The target was phosphoglycerate mutase from Bacillaceae.

Target sequence: MKIGLVRHFKVIRGYPEKKIISQKELFQWIEEYETSDIEDGTVDLGGIEWTKCYSSDVHRAVKTAQQIFSGEIVKMKELREIPMYPLFNRNMKLPFLMWAILVRTAWLINHKSQLETKYDVEKRINSVLDLIMQSQNENILIVGHGAFLMMMSKELLKRGFIGKKITRPENGKLYIFEKI

Starting minibinder: SDDQEALRRAEQRAAYRLVRLIVEALEEREARSRRRRRDDDDDDGDARVLSLGGWSFEEIFYFILFTVDQI

In silico complex, binder last:
Amino acid sequence: MKIGLVRHFKVIRGYPEKKIISQKELFQWIEEYETSDIEDGTVDLGGIEWTKCYSSDVHRAVKTAQQIFSGEIVKMKELREIPMYPLFNRNMKLPFLMWAILVRTAWLINHKSQLETKYDVEKRINSVLDLIMQSQNENILIVGHGAFLMMMSKELLKRGFIGKKITRPENGKLYIFEKI
Amino acid sequence: SDDQEALRRAEQRAAYRLVRLIVEALEEREARSRRRRRDDDDDDGDARVLSLGGWSFEEIFYFILFTVDQI
Repeated sequence: MKIGLVRHFKVIRGYPEKKIISQKELFQWIEEYETSDIEDGTVDLGGIEWTKCYSSDVHRAVKTAQQIFSGEIVKMKELREIPMYPLFNRNMKLPFLMWAILVRTAWLINHKSQLETKYDVEKRINSVLDLIMQSQNENILIVGHGAFLMMMSKELLKRGFIGKKITRPENGKLYIFEKI
Repeated sequence: SDDQEALRRAEQRAAYRLVRLIVEALEEREARSRRRRRDDDDDDGDARVLSLGGWSFEEIFYFILFTVDQI
């Protein structure tokens, strides 16, 4: 059984135009990113016959899956990216990069502001993997998101798959995991 | 432009240093939390305790920066 992980193609919405933004402006940018189109592309599928494709139900993932797989694409909310939530109710302006550091650090420390915890993410990873392991004689593509796929790659290794843990997820790159 | 790209790279280097400081602080917090559990004897395991186990510094770094670095 082979499982191929693919991060969606690059989103057209670039960084915020302003150097320093409020938390409200950060979440406005996140919404623009979430609804943006992607750059078209191709994925080297490694000469493997892929027979099933699961995708996050978010547009950028679905459109990527449609460009690389010609069969039925099963959309799953369980494959969504780890969401970002507001940290606090204050009118502060920070560089975009500093907002990211604050929000994801809050997630890493299980801060109450981040409503989906590491445990919650691990649960939906295992829910997806339990489902797809029912098709053990098939080669399966999963199209998803960077942070989520990093964590899924770690879980695949724990399940005895052979592959390289995803440390830096590249857009439109195939990461292969195999269980003999 | 070259100037905009150079500024972006400088910001990324500054972010690398900041993330390093954050990771060091989180590791110190985790070590302190382990000491508190031994002293208290009452470890119910459901507290919101930081867990960095199984994550390398590079994984933490890219997890944080990947969220905002669309590259």

All structures and effects described here came from computational prediction, not measurement, and may not reflect real binding.

Q70M was predicted to leave binding to the target essentially unchanged. In the binder's second helix, Q70 lay against target Y33. Methionine kept that contact and added backbone hydrogen bonds to target R7 and Y33, but these brought no evident benefit. The starting design remained the running best.

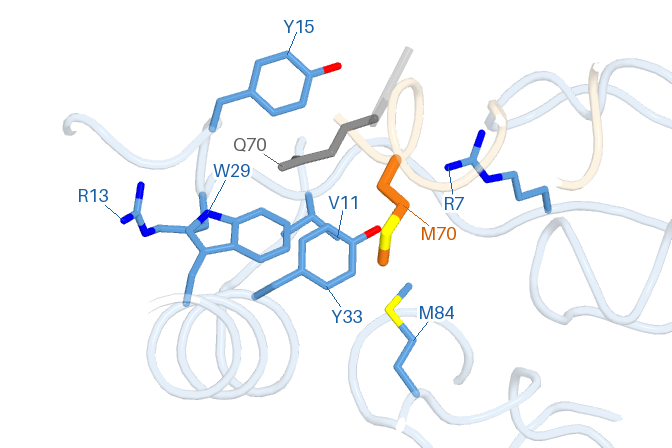
Q70M near target R7, Y15 and Y33, with the old side chain in gray, the new one in orange and target residues in blue. Dashes in these pictures mark polar contacts in a single prediction; the text goes by what most predictions agree on, which may be fewer bonds.

With R48S and Y62F, the running best was roughly matched as a predicted binder. Binder loop residue R48 only grazed target N110, and serine made no lasting contact. In the second helix, Y62 rested on target T167 and R168, whereas phenylalanine kept only R168. Binder T67 also lost its hydrogen bond to target R104. These contacts seemed dispensable, and neither mutation was kept.

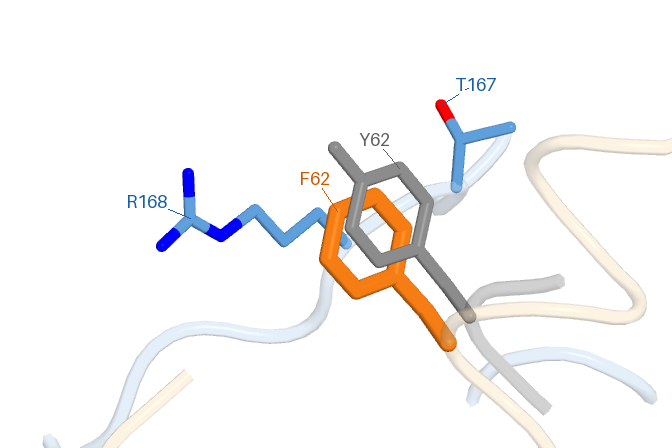
Y62F beside target T167 and R168.

The S51T/Y62K mutant, set against the running best, was a stronger predicted binder. The loop mutation S51T removed a marginal contact with target K118, while K62 stayed on target T167 and left R168. The contacts did not explain the gain, and neither mutation could be credited alone. Both were carried forward.

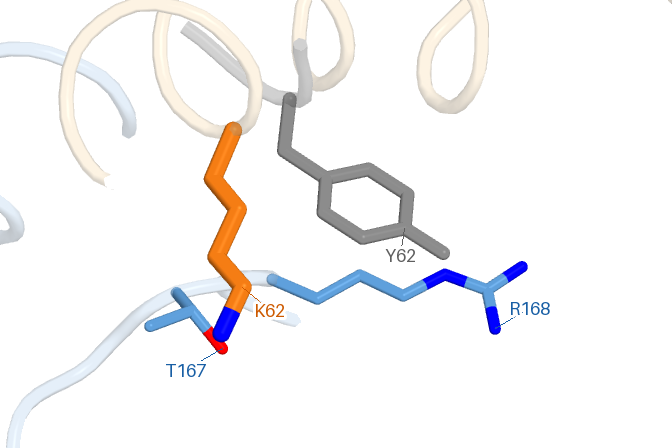
Y62K beside target T167 and R168.

The I64E mutant was modelled to engage the target far less strongly than the running best did. In the second helix, I64 had nestled against target I101 and L108; with glutamate, the binder could not be placed reliably. Burying a carboxylate against these hydrophobic side chains probably cost too much.

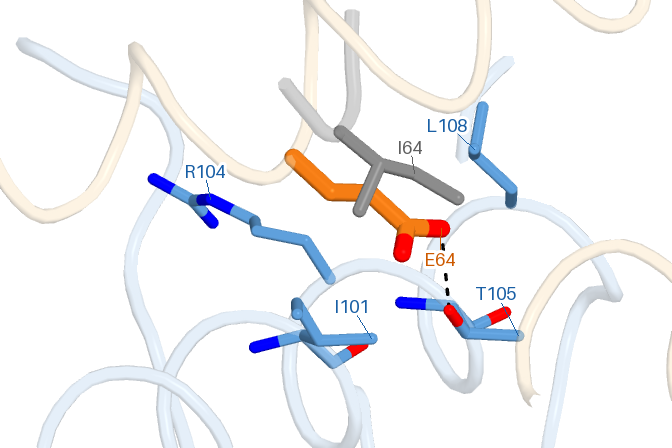
I64E with target I101, R104, T105 and L108.

W55H greatly weakened predicted binding. From the binder's loop, W55 had covered target L108, K118 and M151, and the histidine mutant had no dependable binding arrangement. The smaller, more polar ring presumably could not replace the broad nonpolar face of tryptophan, so W55 stayed.

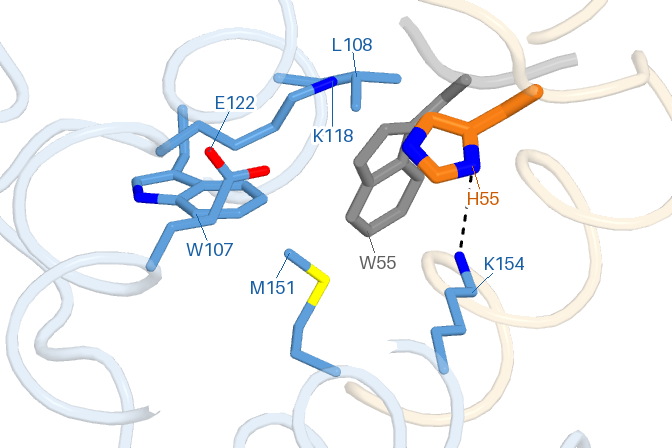
W55H with target residues including L108, K118 and M151.

After F66A and I71F were tried together, the running best remained the better predicted binder. In the second helix, F66 had touched target R7, G146, A147, M150 and P169, of which alanine reached only P169. At the binder's C-terminus, I71 had rested on target Y15 and F96, while F71 lay against K10 and Y15. Losing the F66 ring was a plausible cause, although this mutant could not separate the two mutations.

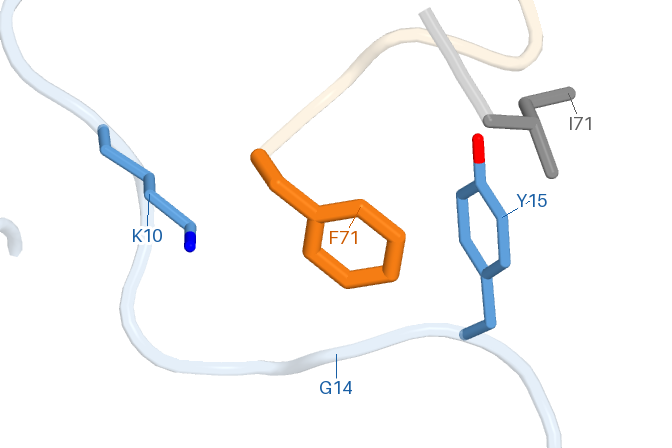
I71F near target K10, G14 and Y15, with the old binder laid onto the new pose.

The I71F mutant, compared with the running best, was predicted to be a stronger binder. With binder F66 in place, F71 settled against target W29 and F96, where an aromatic ring probably suited its aromatic neighbours. Binder G53 also gained a backbone hydrogen bond to target K118. I71F joined the running best, and its success alone pointed to F66A as the liability in the previous pair.

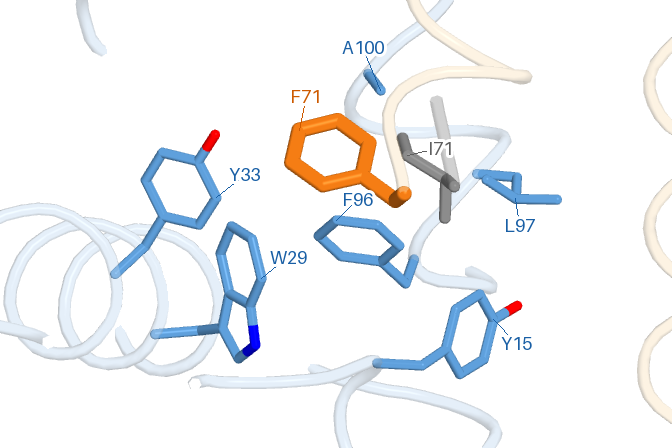
I71F with target residues including Y15, W29 and F96.

The V19M mutant was expected to engage the target much less strongly than the running best did. V19, in the binder's first helix, had sat against target I101, and no trustworthy complex emerged with methionine. Since both side chains are hydrophobic, the likely problem was shape, with too little room for the longer one.

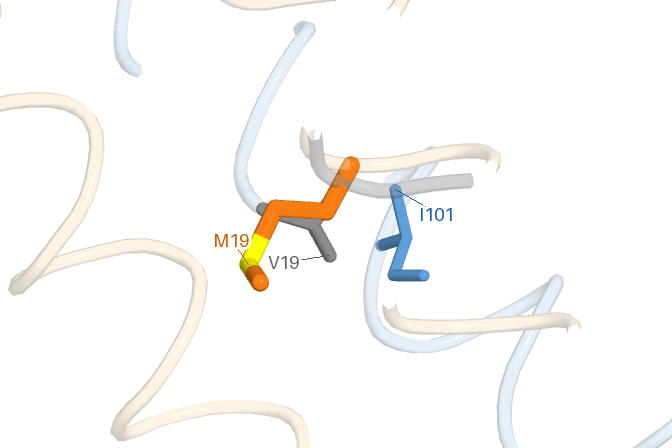
V19M beside target I101.

L7R with F66A sharply weakened predicted binding. In the first helix, L7 had leaned on target K19, whereas arginine, which shares lysine's positive charge, found no stable partner. A66 again retained only target P169. A regained hydrogen bond from binder T67 to target R104 evidently did not compensate, and either mutation could have contributed to the loss.

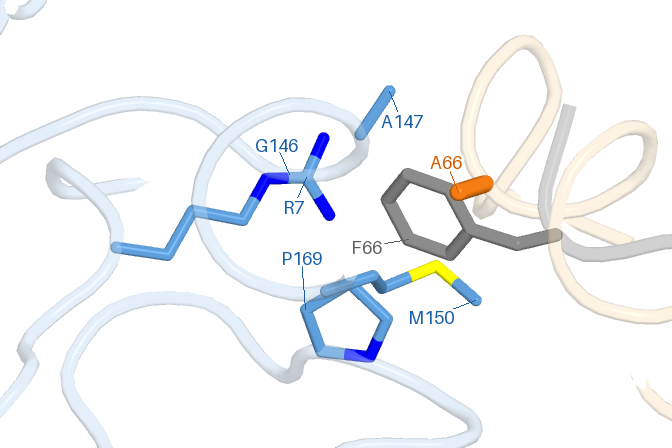
F66A with target R7, G146, A147, M150 and P169.

When V49I and V68I were introduced, the running best was still the better binder in the prediction. Binder loop position 49 made no persistent target contact in either form. In the second helix, V68 had packed against target L97 and I101; isoleucine lost both and made a backbone hydrogen bond to target Y15. Binder L26 and I60 also came away from target I109 and L108, respectively, suggesting that added bulk had shifted the fit.

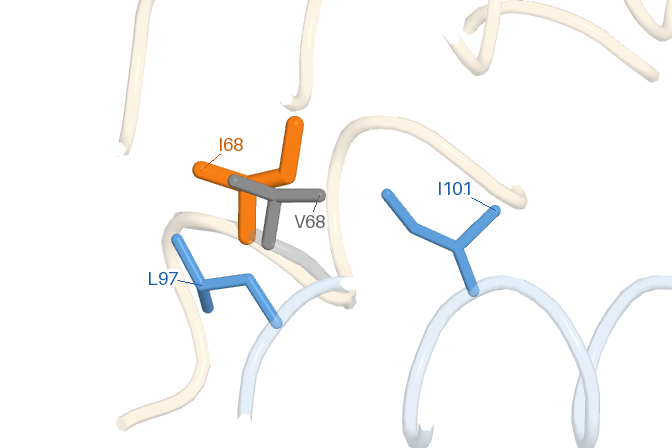
V68I beside target L97 and I101.

The D69E/Q70G mutant, set against the running best, was a weaker predicted binder. In the second helix, E69 preserved the salt bridge that aspartate had made with target R168. G70 formed a backbone hydrogen bond to target R7, which glutamine had only brushed, but binder V68 lost target L97. Glycine may have loosened the end of the helix, though its effect was not isolated.

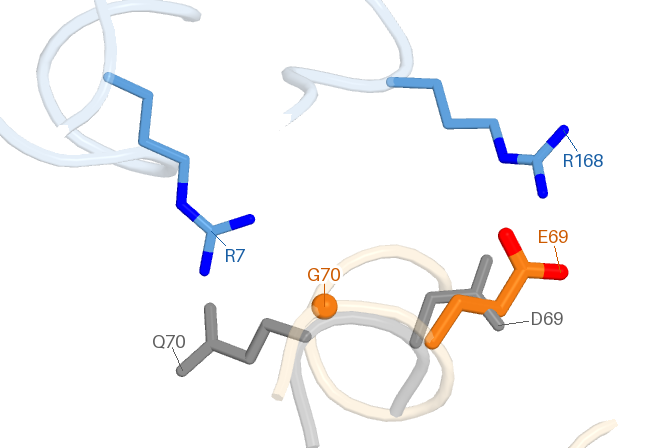
D69E and Q70G with target R7 and R168.

The G53D/F63I mutant was computed to engage the target far less strongly than the running best did. The backbone of binder loop residue G53 had hydrogen-bonded to target K118, and F63, in the second helix, had sat among target I82, W107, L108, A147 and M150. The mutant gave no reliable bound structure. Isoleucine may have filled that hydrophobic pocket poorly, aspartate may have strained a loop shaped around glycine, or both.

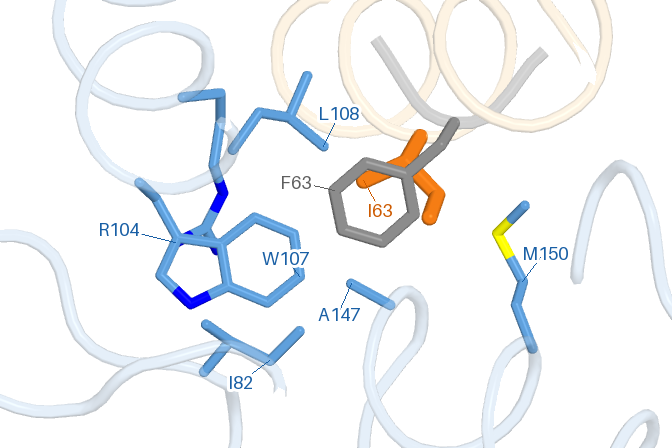
F63I with target I82, R104, W107, L108, A147 and M150.

Q4E with F71V weakened modelled binding by a wide margin. Position 4, in the binder's first helix, had no regular target partner before or after. V71 kept target F96 and picked up Y15 and L97, but lost W29. Together with the earlier gain from I71F, this suggested that a ring able to reach W29 mattered, although an effect of the added charge at position 4 could not be excluded.

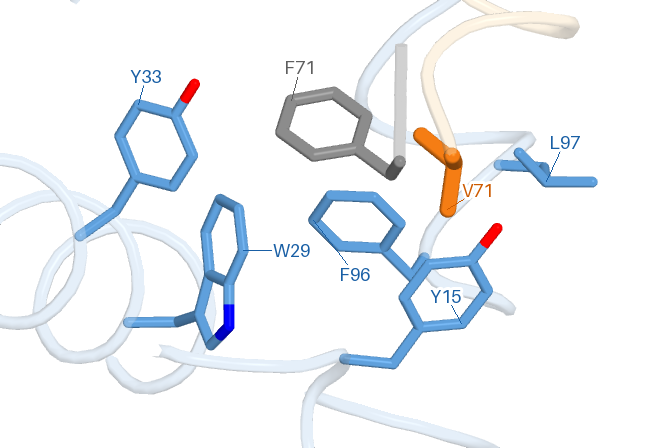
F71V with target Y15, W29, Y33, F96 and L97.

With I64L and D69E, the running best was outperformed as a predicted binder. L64 kept target L108 and exchanged I101 for R104, while E69 maintained the salt bridge to target R168. In the first helix, binder E11 gained packing against target Y15 and P95 and a hydrogen bond to the backbone of F96. The pair may have seated the binder better, despite lost contacts with target A147 and L97. Neither mutation had been tested alone, and both were carried forward.

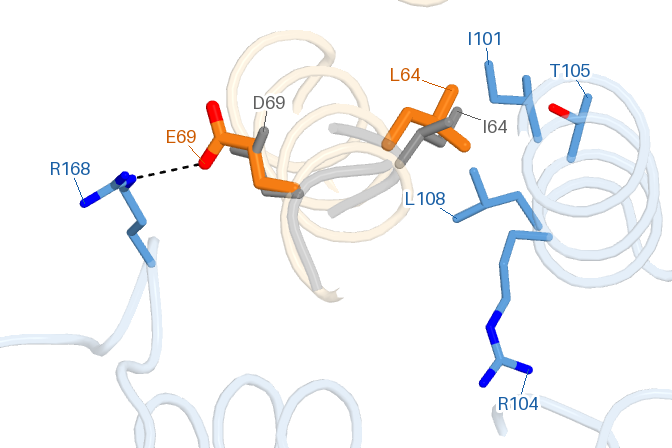
I64L and D69E with target I101, R104, T105, L108 and R168.

The Q4E/F66A mutant, compared with this new running best, was predicted to be a weaker binder. Binder position 4 again lacked a stable contact. F66 had spanned target R7, G146, M150 and P169, whereas alanine touched only M150, and binder E11 lost its hold on target Y15. As in the other F66A mutants, a methyl group seemed too small for this site.

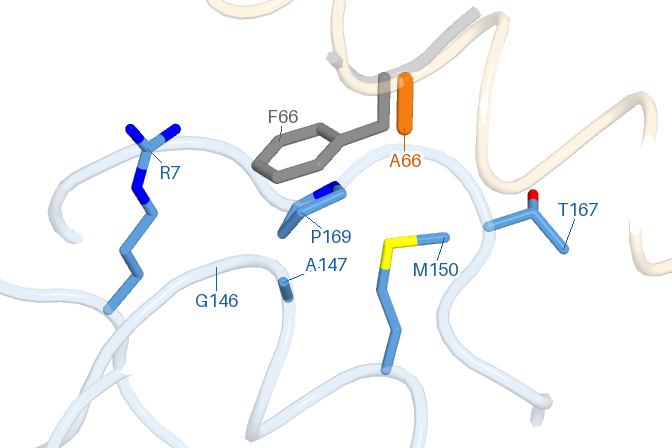
F66A with target residues including R7, G146, M150 and P169.

The F66M mutant was modelled to engage the target less strongly than the running best did. Methionine kept target M150 and P169 and added A147, but gave up R7 and G146. Binder E11 also lost contact with target Y15 and P95. This single mutation suggested that the site preferred a flat, rigid ring even to a sizeable hydrophobic chain, and F66 was retained.

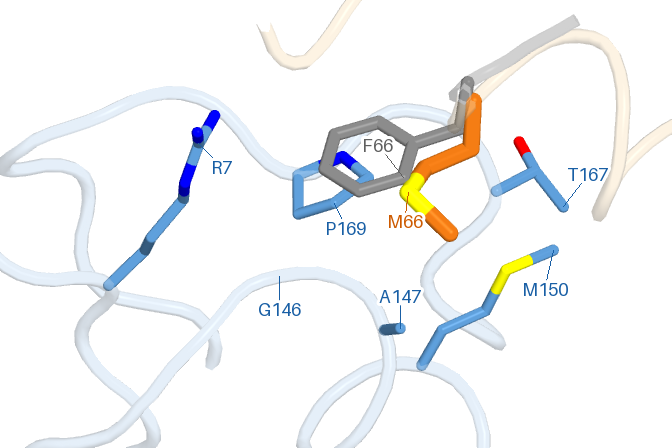
F66M with target R7, G146, A147, M150, T167 and P169.

I22V left predicted binding about the same. From the binder's first helix, both isoleucine and valine rested on target T105, so the shorter branched side chain appeared sufficient. Binder E11 lost its hydrogen bonds to the backbone of target F96 and L97 at little apparent cost. The running best kept I22.

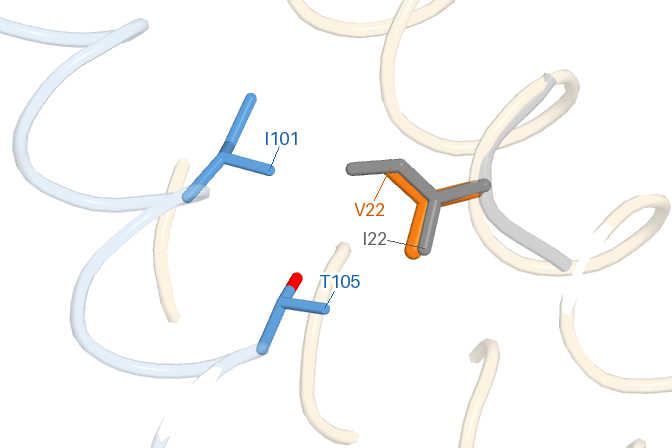
I22V beside target I101 and T105.

Against L64G, the running best was by far the better predicted binder. Binder L64 had lain on target R104 and L108, and with glycine the binder's placement became uncertain. Removing the side chain probably left a gap at the interface and may also have destabilized the second helix. Like I64E, this pointed to a need for nonpolar bulk here.

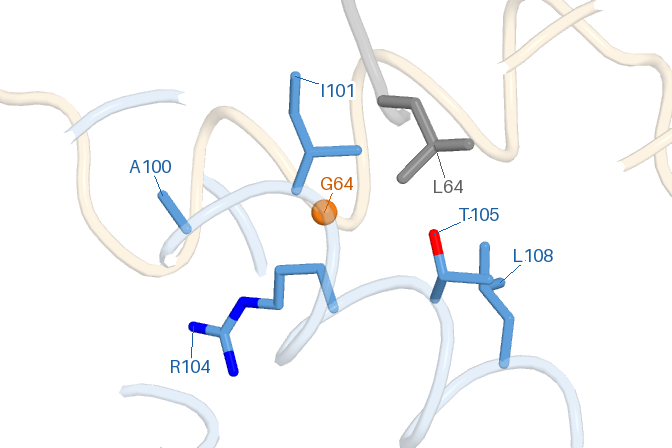
L64G near target I101, R104 and L108, with the mutant laid onto the earlier design's pose.

The best design overall carried S51T, Y62K, I64L, D69E and I71F. It was predicted to bind far better than the starting design, and its interface was modelled with confidence.

Final sequence: SDDQEALRRAEQRAAYRLVRLIVEALEEREARSRRRRRDDDDDDGDARVLTLGGWSFEEIFKFLLFTVEQF

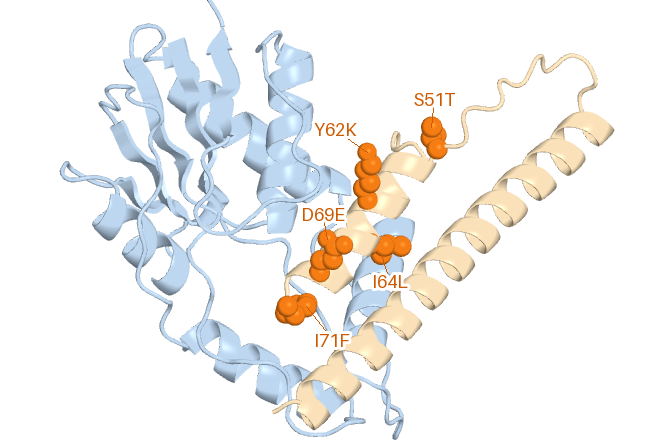
The whole final complex, with the target in pale blue, the binder in pale orange and side chains that differ from the start as orange spheres.

The predictions favored a binder with a largely hydrophobic face centred on its second helix. That meant an aliphatic side chain at binder position 64 against target L108, phenylalanine at 66 against target R7, G146, M150 and P169, and phenylalanine at the terminal position 71 against target W29 and F96. Binder F63 filled the pocket around target I82, W107 and M150, although it was only mutated alongside G53. Elsewhere, they favored the large ring of binder W55 over target L108 and M151, and compact V19 against target I101.

Binder positions 22, 62 and 70 accepted some variation, and the preferred design placed K62 on target T167 and an acidic residue at 69 opposite target R168. The predictions argued against glutamate or glycine at binder position 64, histidine at 55, and methionine at 19 or 66. On the less direct evidence of paired mutations, they also disfavored shrinking F63, F66 or F71, enlarging V68, and putting glycine at 70.